Biochemist: The target is RNA polymerase from Bacteroidota, possibly just one domain of it.

Target sequence: MKQTILFKRKKTVPISEADLIELAKQDHRHFGVLYERYFEQMYRFIFKRLGGNEEVAGDVVQQTFIKAMANLNQYEDRGLPFTAWLYRIAQNEVNMFFRSQKKHYFVEINDRQLAGIVEEATGSTAFSQEDIDQLIAIINNLEETQLDLIELRFFQGMSFREIADIYSISEANAKMRLYRLLEKIKLQWNKTL

Starting minibinder: MTPLEKEVDKAYDEFLAAANKKLNQILNVDSKKEALRLKEQLDDIFDSFMLQYGAKASHEIYVEVQENYAQMSLVANRAIKEKN

The two are predicted to dock like this:
């Protein structure tokens, strides 16, 4: 049976996200449509997290989409929208940037930001350079998700509401997770004294 | 319109004409092997437009070409799956 279909300029219903993802898994030529749909949204998210630095935001958003394309076959629609998966990649790229700056900023801004962590965990404002080095060692041995909480709260100055939104949890839960982490750090700190 | 805008606009019409012709060839051949060859030619039509005009096109034309190619590819791939 003969079939004839004619695609015309504009005014078609956009291809569904599910169909587009399957096309892009088979042929990365189609990833450009996903990029165009989500670029502005991811750029704004990343730009805000990076304190308005356009050059760095451009680099981080580019890395986000490169990794999204490279890992697209690992995305499964199990009730989570594709945007939630993209946000997780974007947040990881932001965290990787801050880990790089954290090593640099731990040297430059270490006293102020680490003092905040120590003060919130222990109630003390007095500490030596040896104490700072010890705290850095404890923080650097944290699991990735725990380190992300420290970075978001203390290095980026995010509110518990903002942290809760990123993790899709309640504000109360975000507070609880952070305070349990601070207690773990405090116990490690006391062990080494 | 500027001469560049007219050139891109004409190229978009030519893309649609060539891509539609190729898509309908895919739909009407019996052989999966031949349909796959025709799909490669449809892909080449898209690649040629993007290489020559992708950076020159307005955002609207750029997105529309990508959306049309994706929809054509969806239709083509489903038809190819049904062939022998």
């Amino acid at each position: 049976m003969k079939q004839t279909i004619l695609f015309k300029r504009k005014k078609t219903v956009p291809i569904s996200e599910a169909d587009l993802i399957e096309l892009a898994k088979q042929d990365h030529r189609h990833f450009g449509v996903l990029y165009e749909r989500y670029f502005e949204q991811m750029y704004r998210f990343i730009f805000k997290r990076l304190g308005g630095n356009e050059e760095v935001a451009g680099d981080v958003v580019q890395q986000t989409f490169i990794k999204a394309m490279a890992n697209l076959n690992q995305y499964e629609d199990r009730g989570l929208p594709f945007t939630a998966w993209l946000y997780r990649i974007a947040q990881n790229e932001v965290n990787m940037f801050f880990r790089s700056q954290k090593k640099h900023y731990f040297v430059e801004i270490n006293d102020r930001q680490l003092a905040g962590i120590v003060e919130e965990a222990t109630g003390s404002t007095a500490f030596s350079q040896e104490d700072i080095d010890q705290l850095i060692a404890i923080i650097n041995n944290l699991e990735e998700t725990q380190l992300d909480l420290i970075e978001l709260r203390f290095f980026q100055g995010m509110s518990f509401r903002e942290i809760a939104d990123i993790y899709s949890i309640s504000e109360a839960n975000a507070k609880m997770r952070l305070y349990r982490l601070l207690e773990k750090i405090k116990l490690q700190w006391n062990k080494t004294l | 319109m500027t001469p560049l805008e007219k050139e891109v606009d004409k190229a978009y019409d030519e893309f649609l004409a060539a891509a539609n012709k190729k898509l309908n060839q895919i739909l009407n051949v019996d052989s999966k092997k031949e349909a796959l060859r025709l799909k490669e030619q449809l892909d080449d039509i898209f690649d040629s437009f993007m290489l020559q005009y992708g950076a020159k096109a307005s955002h609207e034309i750029y997105v529309e070409v990508q959306e049309n190619y994706a929809q054509m590819s969806l239709v083509a791939n489903r038809a190819i799956k049904e062939k022998n």

Structural biologist: All structures and binding changes here are computed predictions, not experimental observations.

Biochemist: Does N24A/E60M/L74P strengthen or weaken the complex?

Structural biologist: It is predicted to weaken it greatly, leaving no reliable binding pose. In the starting binder, Asn24 hydrogen-bonds to the backbone of target Ile5, Leu74 rests against target Ile15 and Asp19, and Glu60 has no lasting contact. Alanine cannot make that side-chain bond, and proline probably disrupts helix 3, but their effects can't be separated. The starting design remains the current lead.

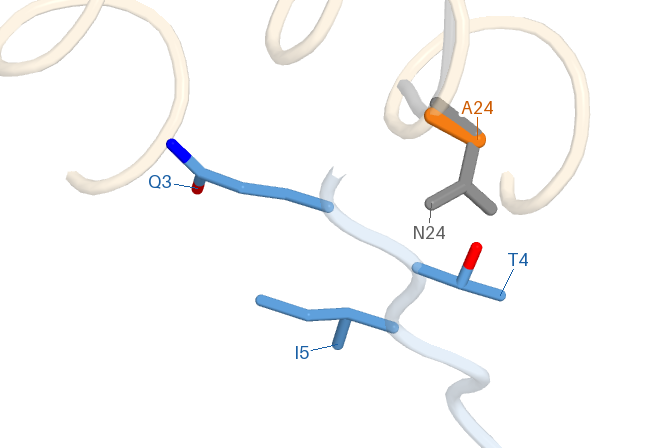
N24A overlaid on the earlier pose, with the old side chain gray, the new one orange, and target Gln3, Thr4 and Ile5 blue. The close-ups each come from a single predicted structure, whose polar contacts are dashed; only those that persist from model to model count as bonds in the text.

Biochemist: Does the A19S/Y69F/M72F mutant gain or lose affinity?

Structural biologist: It gains predicted affinity and becomes the current lead. Binder residue 69 still lies against target Arg29 and His30, residue 72 still meets target Phe7, and residue 19 makes no lasting contact either way. Phenylalanines may fit those surfaces better, though no single substitution can take the credit.

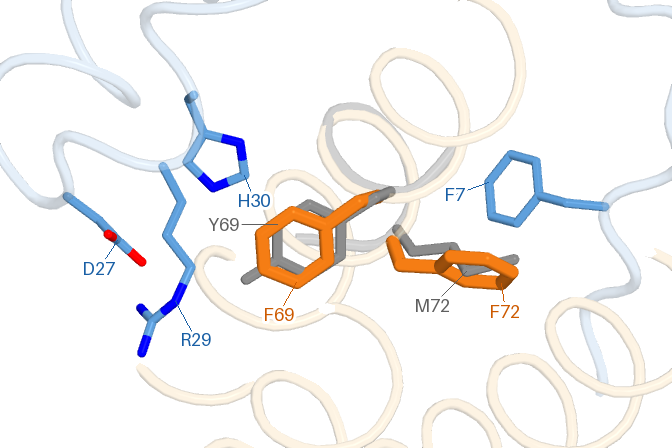
Y69F and M72F with target Phe7, Asp27, Arg29 and His30.

Biochemist: I only have budget for better binders. Does D44S qualify?

Structural biologist: It does: predicted binding goes up, so Ser44 joins the current lead. Neither aspartate nor serine at this helix 2 position holds on to the target, so contacts don't explain the gain.

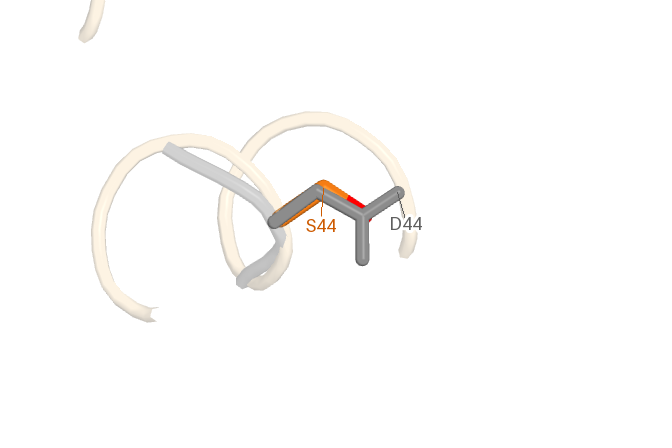
D44S, with no target residue near enough to draw.

Biochemist: Would A70S hurt binding?

Structural biologist: No real effect is expected, and Ala70 stays. From helix 3, it grazes target Ile15, Leu20, Leu23, His30 and Val33. Serine adds a hydrogen bond to His30, which perhaps only repays the cost of putting a hydroxyl in mostly nonpolar surroundings.

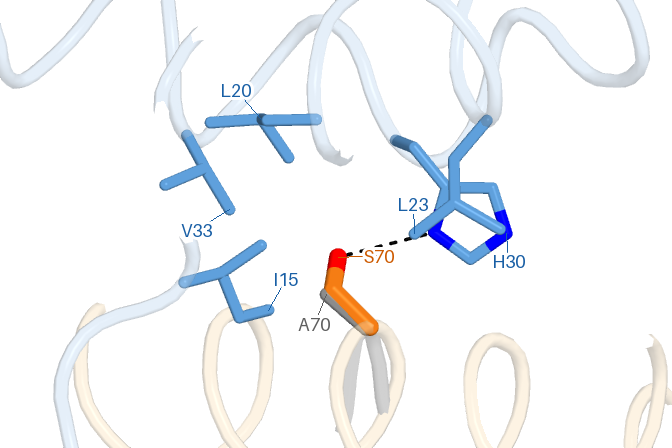
A70S with target Ile15, Leu20, Leu23, His30 and Val33.

Biochemist: Would Q66I lose its grip on the target?

Structural biologist: No, its modelled grip tightens, and Ile66 enters the current lead. The binder's Gln66 in helix 3 sits against target Gly32, whereas isoleucine settles on Val33. Pairing two branched, nonpolar side chains plausibly buries greasy surface more effectively.

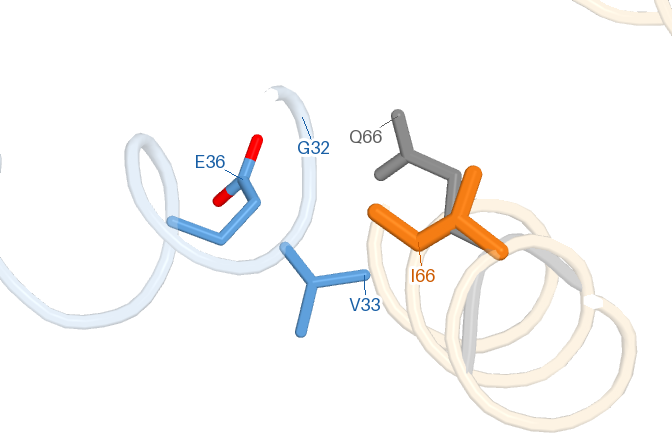
Q66I with target Gly32, Val33 and Glu36.

Biochemist: Is the complex stronger or weaker with N68S?

Structural biologist: Neither, by prediction, so Asn68 stays. It only brushes target Lys8, and serine only brushes Thr12. Binder Leu23 picks up target Ile5 and binder Ile66 picks up Gly32, with no evident benefit.

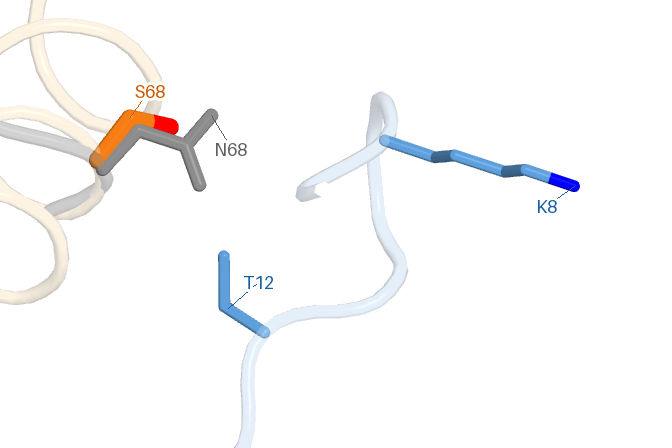
N68S with target Lys8 and Thr12.

Biochemist: What happens to affinity with N28Q?

Structural biologist: Computed affinity is conserved, and the current lead stands. Asn28 in helix 1 touches target Lys2 and hydrogen-bonds to the backbone of Gln3. The glutamine instead bonds to Lys2 through its own backbone. Nearby, binder Leu23 gains target Ile5, while binder Asn20 and Leu27 stop packing against Phe7 and Gln3, respectively. The trades may cancel.

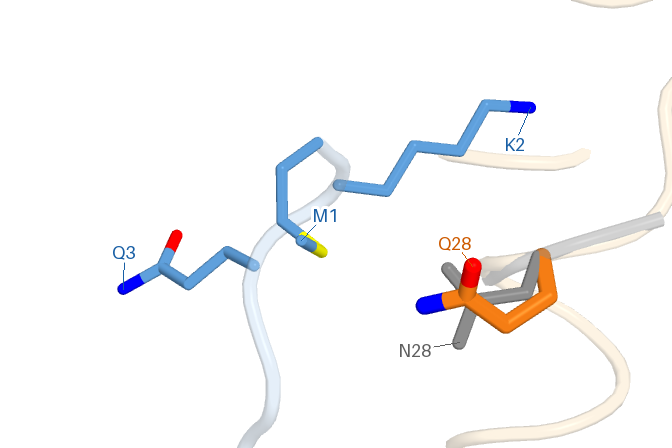
N28Q with target Met1, Lys2 and Gln3.

Biochemist: Is D9W worth paying for?

Structural biologist: No, predicted binding is flat, so Asp9 stays. This helix 1 residue holds target Arg9 through a salt bridge and a backbone hydrogen bond. Tryptophan gives up both and lies against the arginine, where aromatic packing may compensate.

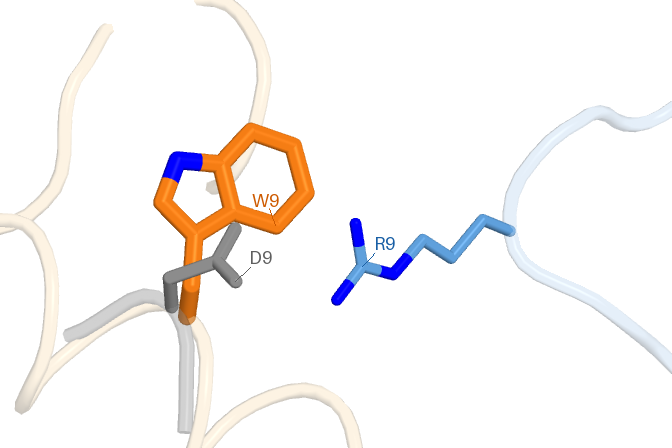
D9W with target Arg9.

Biochemist: Would N68Q do any harm?

Structural biologist: It should make little difference in the model, and it isn't kept. The longer amide turns a glancing contact with target Lys8 into a hydrogen bond to its backbone. That bond may merely replace one with water.

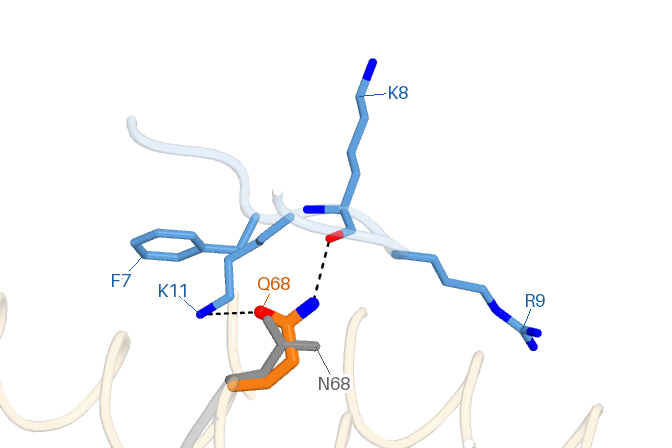
N68Q with target Phe7, Lys8, Arg9 and Lys11.

Biochemist: Would F72Y loosen the binder's hold?

Structural biologist: No, the predicted hold is about the same, and Phe72 stays. Either ring rests on target Phe7, although with tyrosine the binder's Asn20 no longer packs there. The added hydroxyl seems tolerated but unhelpful.

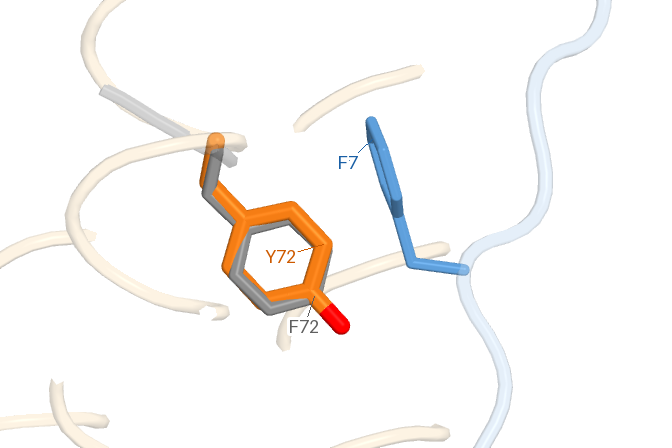
F72Y with target Phe7.

Biochemist: Does E67K strengthen or weaken the complex?

Structural biologist: Neither in the model, so Glu67 stays. In the current lead it only skims target Ile15 and Val33, and lysine skims those plus Thr12. Such slight contact probably explains why reversing the charge matters so little.

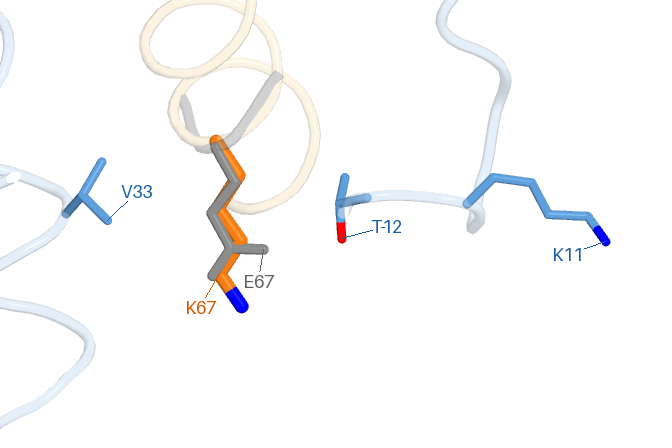
E67K with target Lys11, Thr12 and Val33.

Biochemist: Does the N28K mutant gain or lose affinity?

Structural biologist: Predicted affinity holds level, and Asn28 stays. Lysine loses the bond to the backbone of target Gln3 and hardly reaches Lys2, while binder Asn20 and Leu27 shed the same contacts as in N28Q. Together, these mutants suggest that this edge of the interface is forgiving.

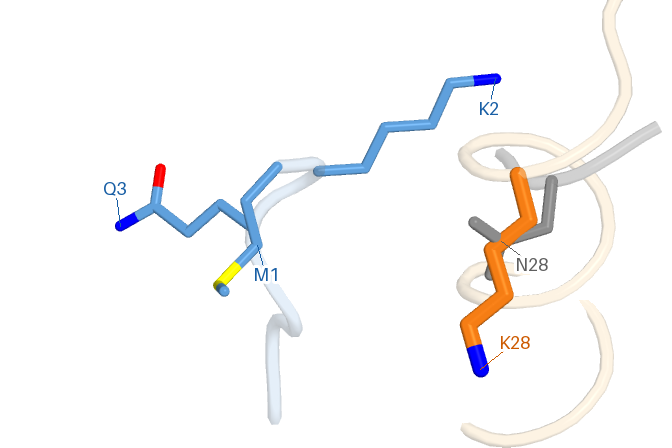
N28K with target Met1, Lys2 and Gln3.

Biochemist: Does L16F/F46H/L74D earn a place in my budget?

Structural biologist: No, predicted binding falls sharply, with no trustworthy pose, so the current lead stands. There, binder Leu16 leans on target Arg9, Phe46 on Arg29, and Leu74 on Asp19 and Leu23. Aspartate at 74 could repel Asp19, but with helices 1, 2 and 3 all altered, the cause is uncertain.

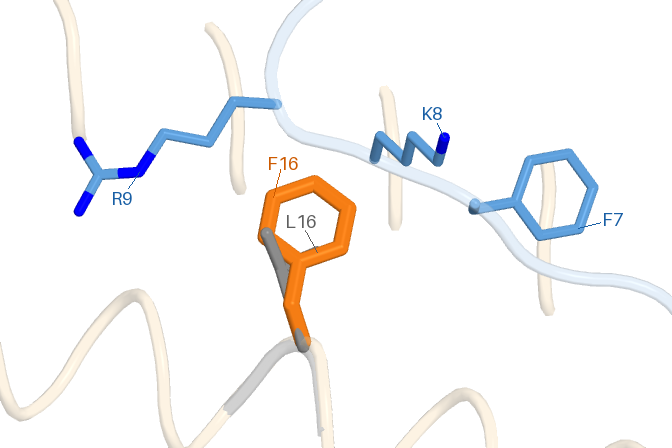
L16F overlaid on the earlier pose, with target Phe7, Lys8 and Arg9.

Biochemist: Would E64Q hurt how the binder sticks?

Structural biologist: Likely no real effect, by prediction, and Glu64 stays. Both side chains merely graze target Arg9 from helix 3, so the negative charge apparently contributes little.

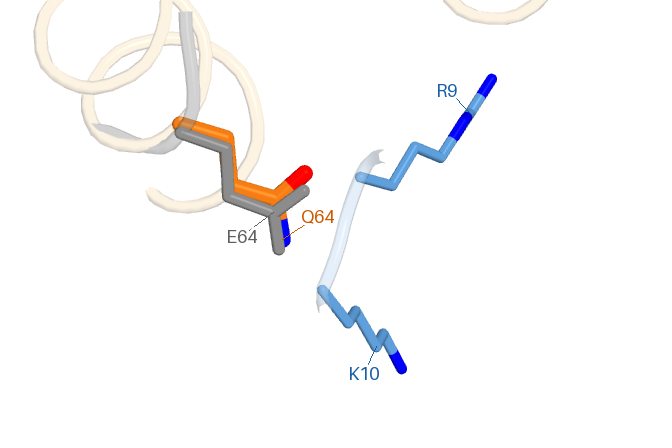
E64Q with target Arg9 and Lys10.

Biochemist: Would L74Y lose grip?

Structural biologist: Yes, its modelled grip loosens, so Leu74 stays. Tyrosine keeps contact with target Asp19 and adds a hydrogen bond to it, but trades target Leu23 for Ile15. The binder also loses Arg78's salt bridge to Asp19 and Asn20's packing against Phe7. I infer that the bulky, polar-tipped ring fits this spot less well than leucine.

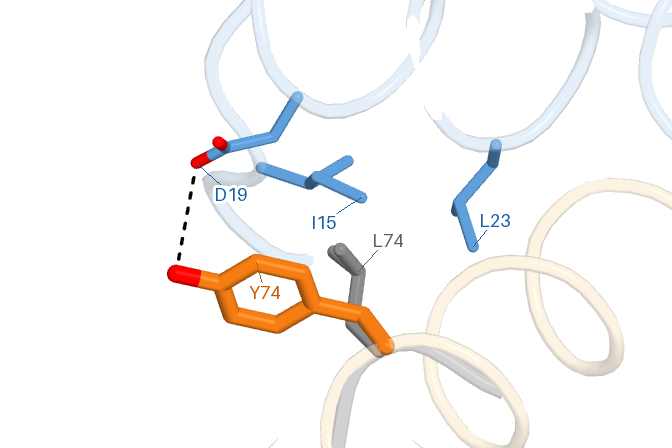
L74Y with target Ile15, Asp19 and Leu23.

Biochemist: Is the complex stronger or weaker with E64D?

Structural biologist: Neither, as computed, and the current lead is unchanged. The shorter acid still only grazes target Arg9, and now Lys11 too. As with glutamine, it seems too peripheral to matter.

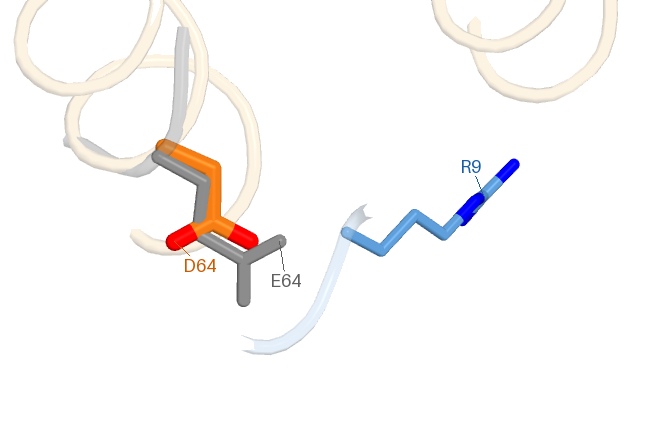
E64D with target Arg9.

Biochemist: Does E64Y/E67K/L74K gain or lose affinity?

Structural biologist: It suffers a large predicted loss, has no dependable pose, and is dropped. Binder Glu64 and Glu67 make only light contacts, and E67K alone is neutral. That casts suspicion on placing a charged lysine where Leu74 meets the target's nonpolar Leu23, although Tyr64 or the combination could be responsible.

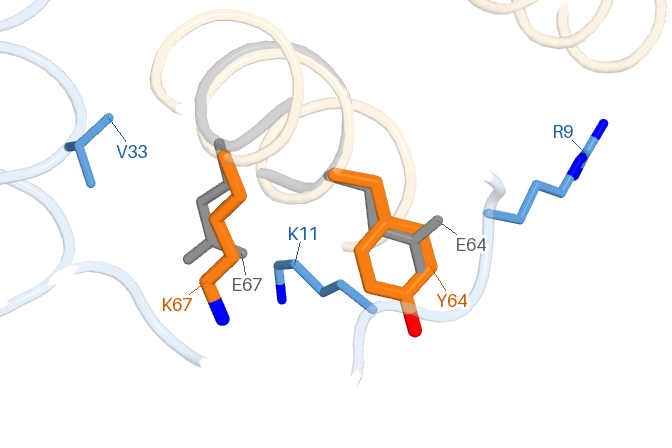
E67K and E64Y overlaid on the earlier pose, with target Arg9, Lys11 and Val33.

Biochemist: Would R78Q qualify as an improvement?

Structural biologist: No, predicted binding is flat, so Arg78 stays. Glutamine loses the salt bridge from helix 3 to target Asp19 and finds no lasting replacement. The bridge therefore seems dispensable, and its loss alone is unlikely to explain L74Y.

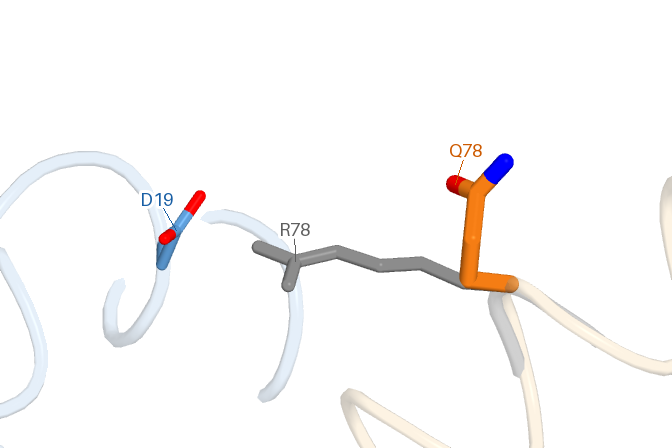
R78Q with target Asp19.

Biochemist: Which design comes out best overall?

Structural biologist: The one carrying A19S/D44S/Q66I/Y69F/M72F. It is predicted to bind far better than the starting design, with a confidently modelled interface.

Final sequence: MTPLEKEVDKAYDEFLAASNKKLNQILNVDSKKEALRLKEQLDSIFDSFMLQYGAKASHEIYVEVIENFAQFSLVANRAIKEKN

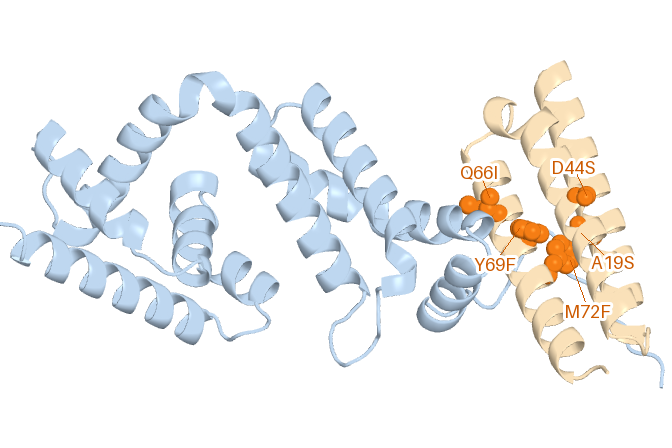
The whole final complex, with the target pale blue, the binder pale orange, and side chains that differ from the start as orange spheres.

Biochemist: So what does this target want from a binder?

Structural biologist: The predictions favor nonpolar packing from helix 3. The clearest cases are isoleucine at 66 against target Val33, and leucine at 74 against target Leu23 and Asp19. Phenylalanines at 69 and 72 cover the target's Arg29/His30 patch and Phe7, though their benefit appears only together with A19S. Tyrosine also serves at 72. Serine is favored over aspartate at 44, for reasons the contacts leave open.

The modelled interface also uses binder Asn20, Asn24 and Gln71, whose amides bond to the backbone of the target's N-terminal loop. Binder Tyr12, Asp13 and Leu16 engage target Arg9, while Asp43, Phe46 and Asp47 engage Arg29. None of these is varied alone, so their individual worth is unknown.

The substitutions at binder positions 9, 28, 64, 67, 68 and 78 change predicted binding little when made singly, and extra hydrogen bonds from 68 or 70 bring no gain. The main thing to avoid is disturbing Leu74: tyrosine alone lowers predicted binding, and proline, aspartate and lysine each appear in a combination that fares far worse.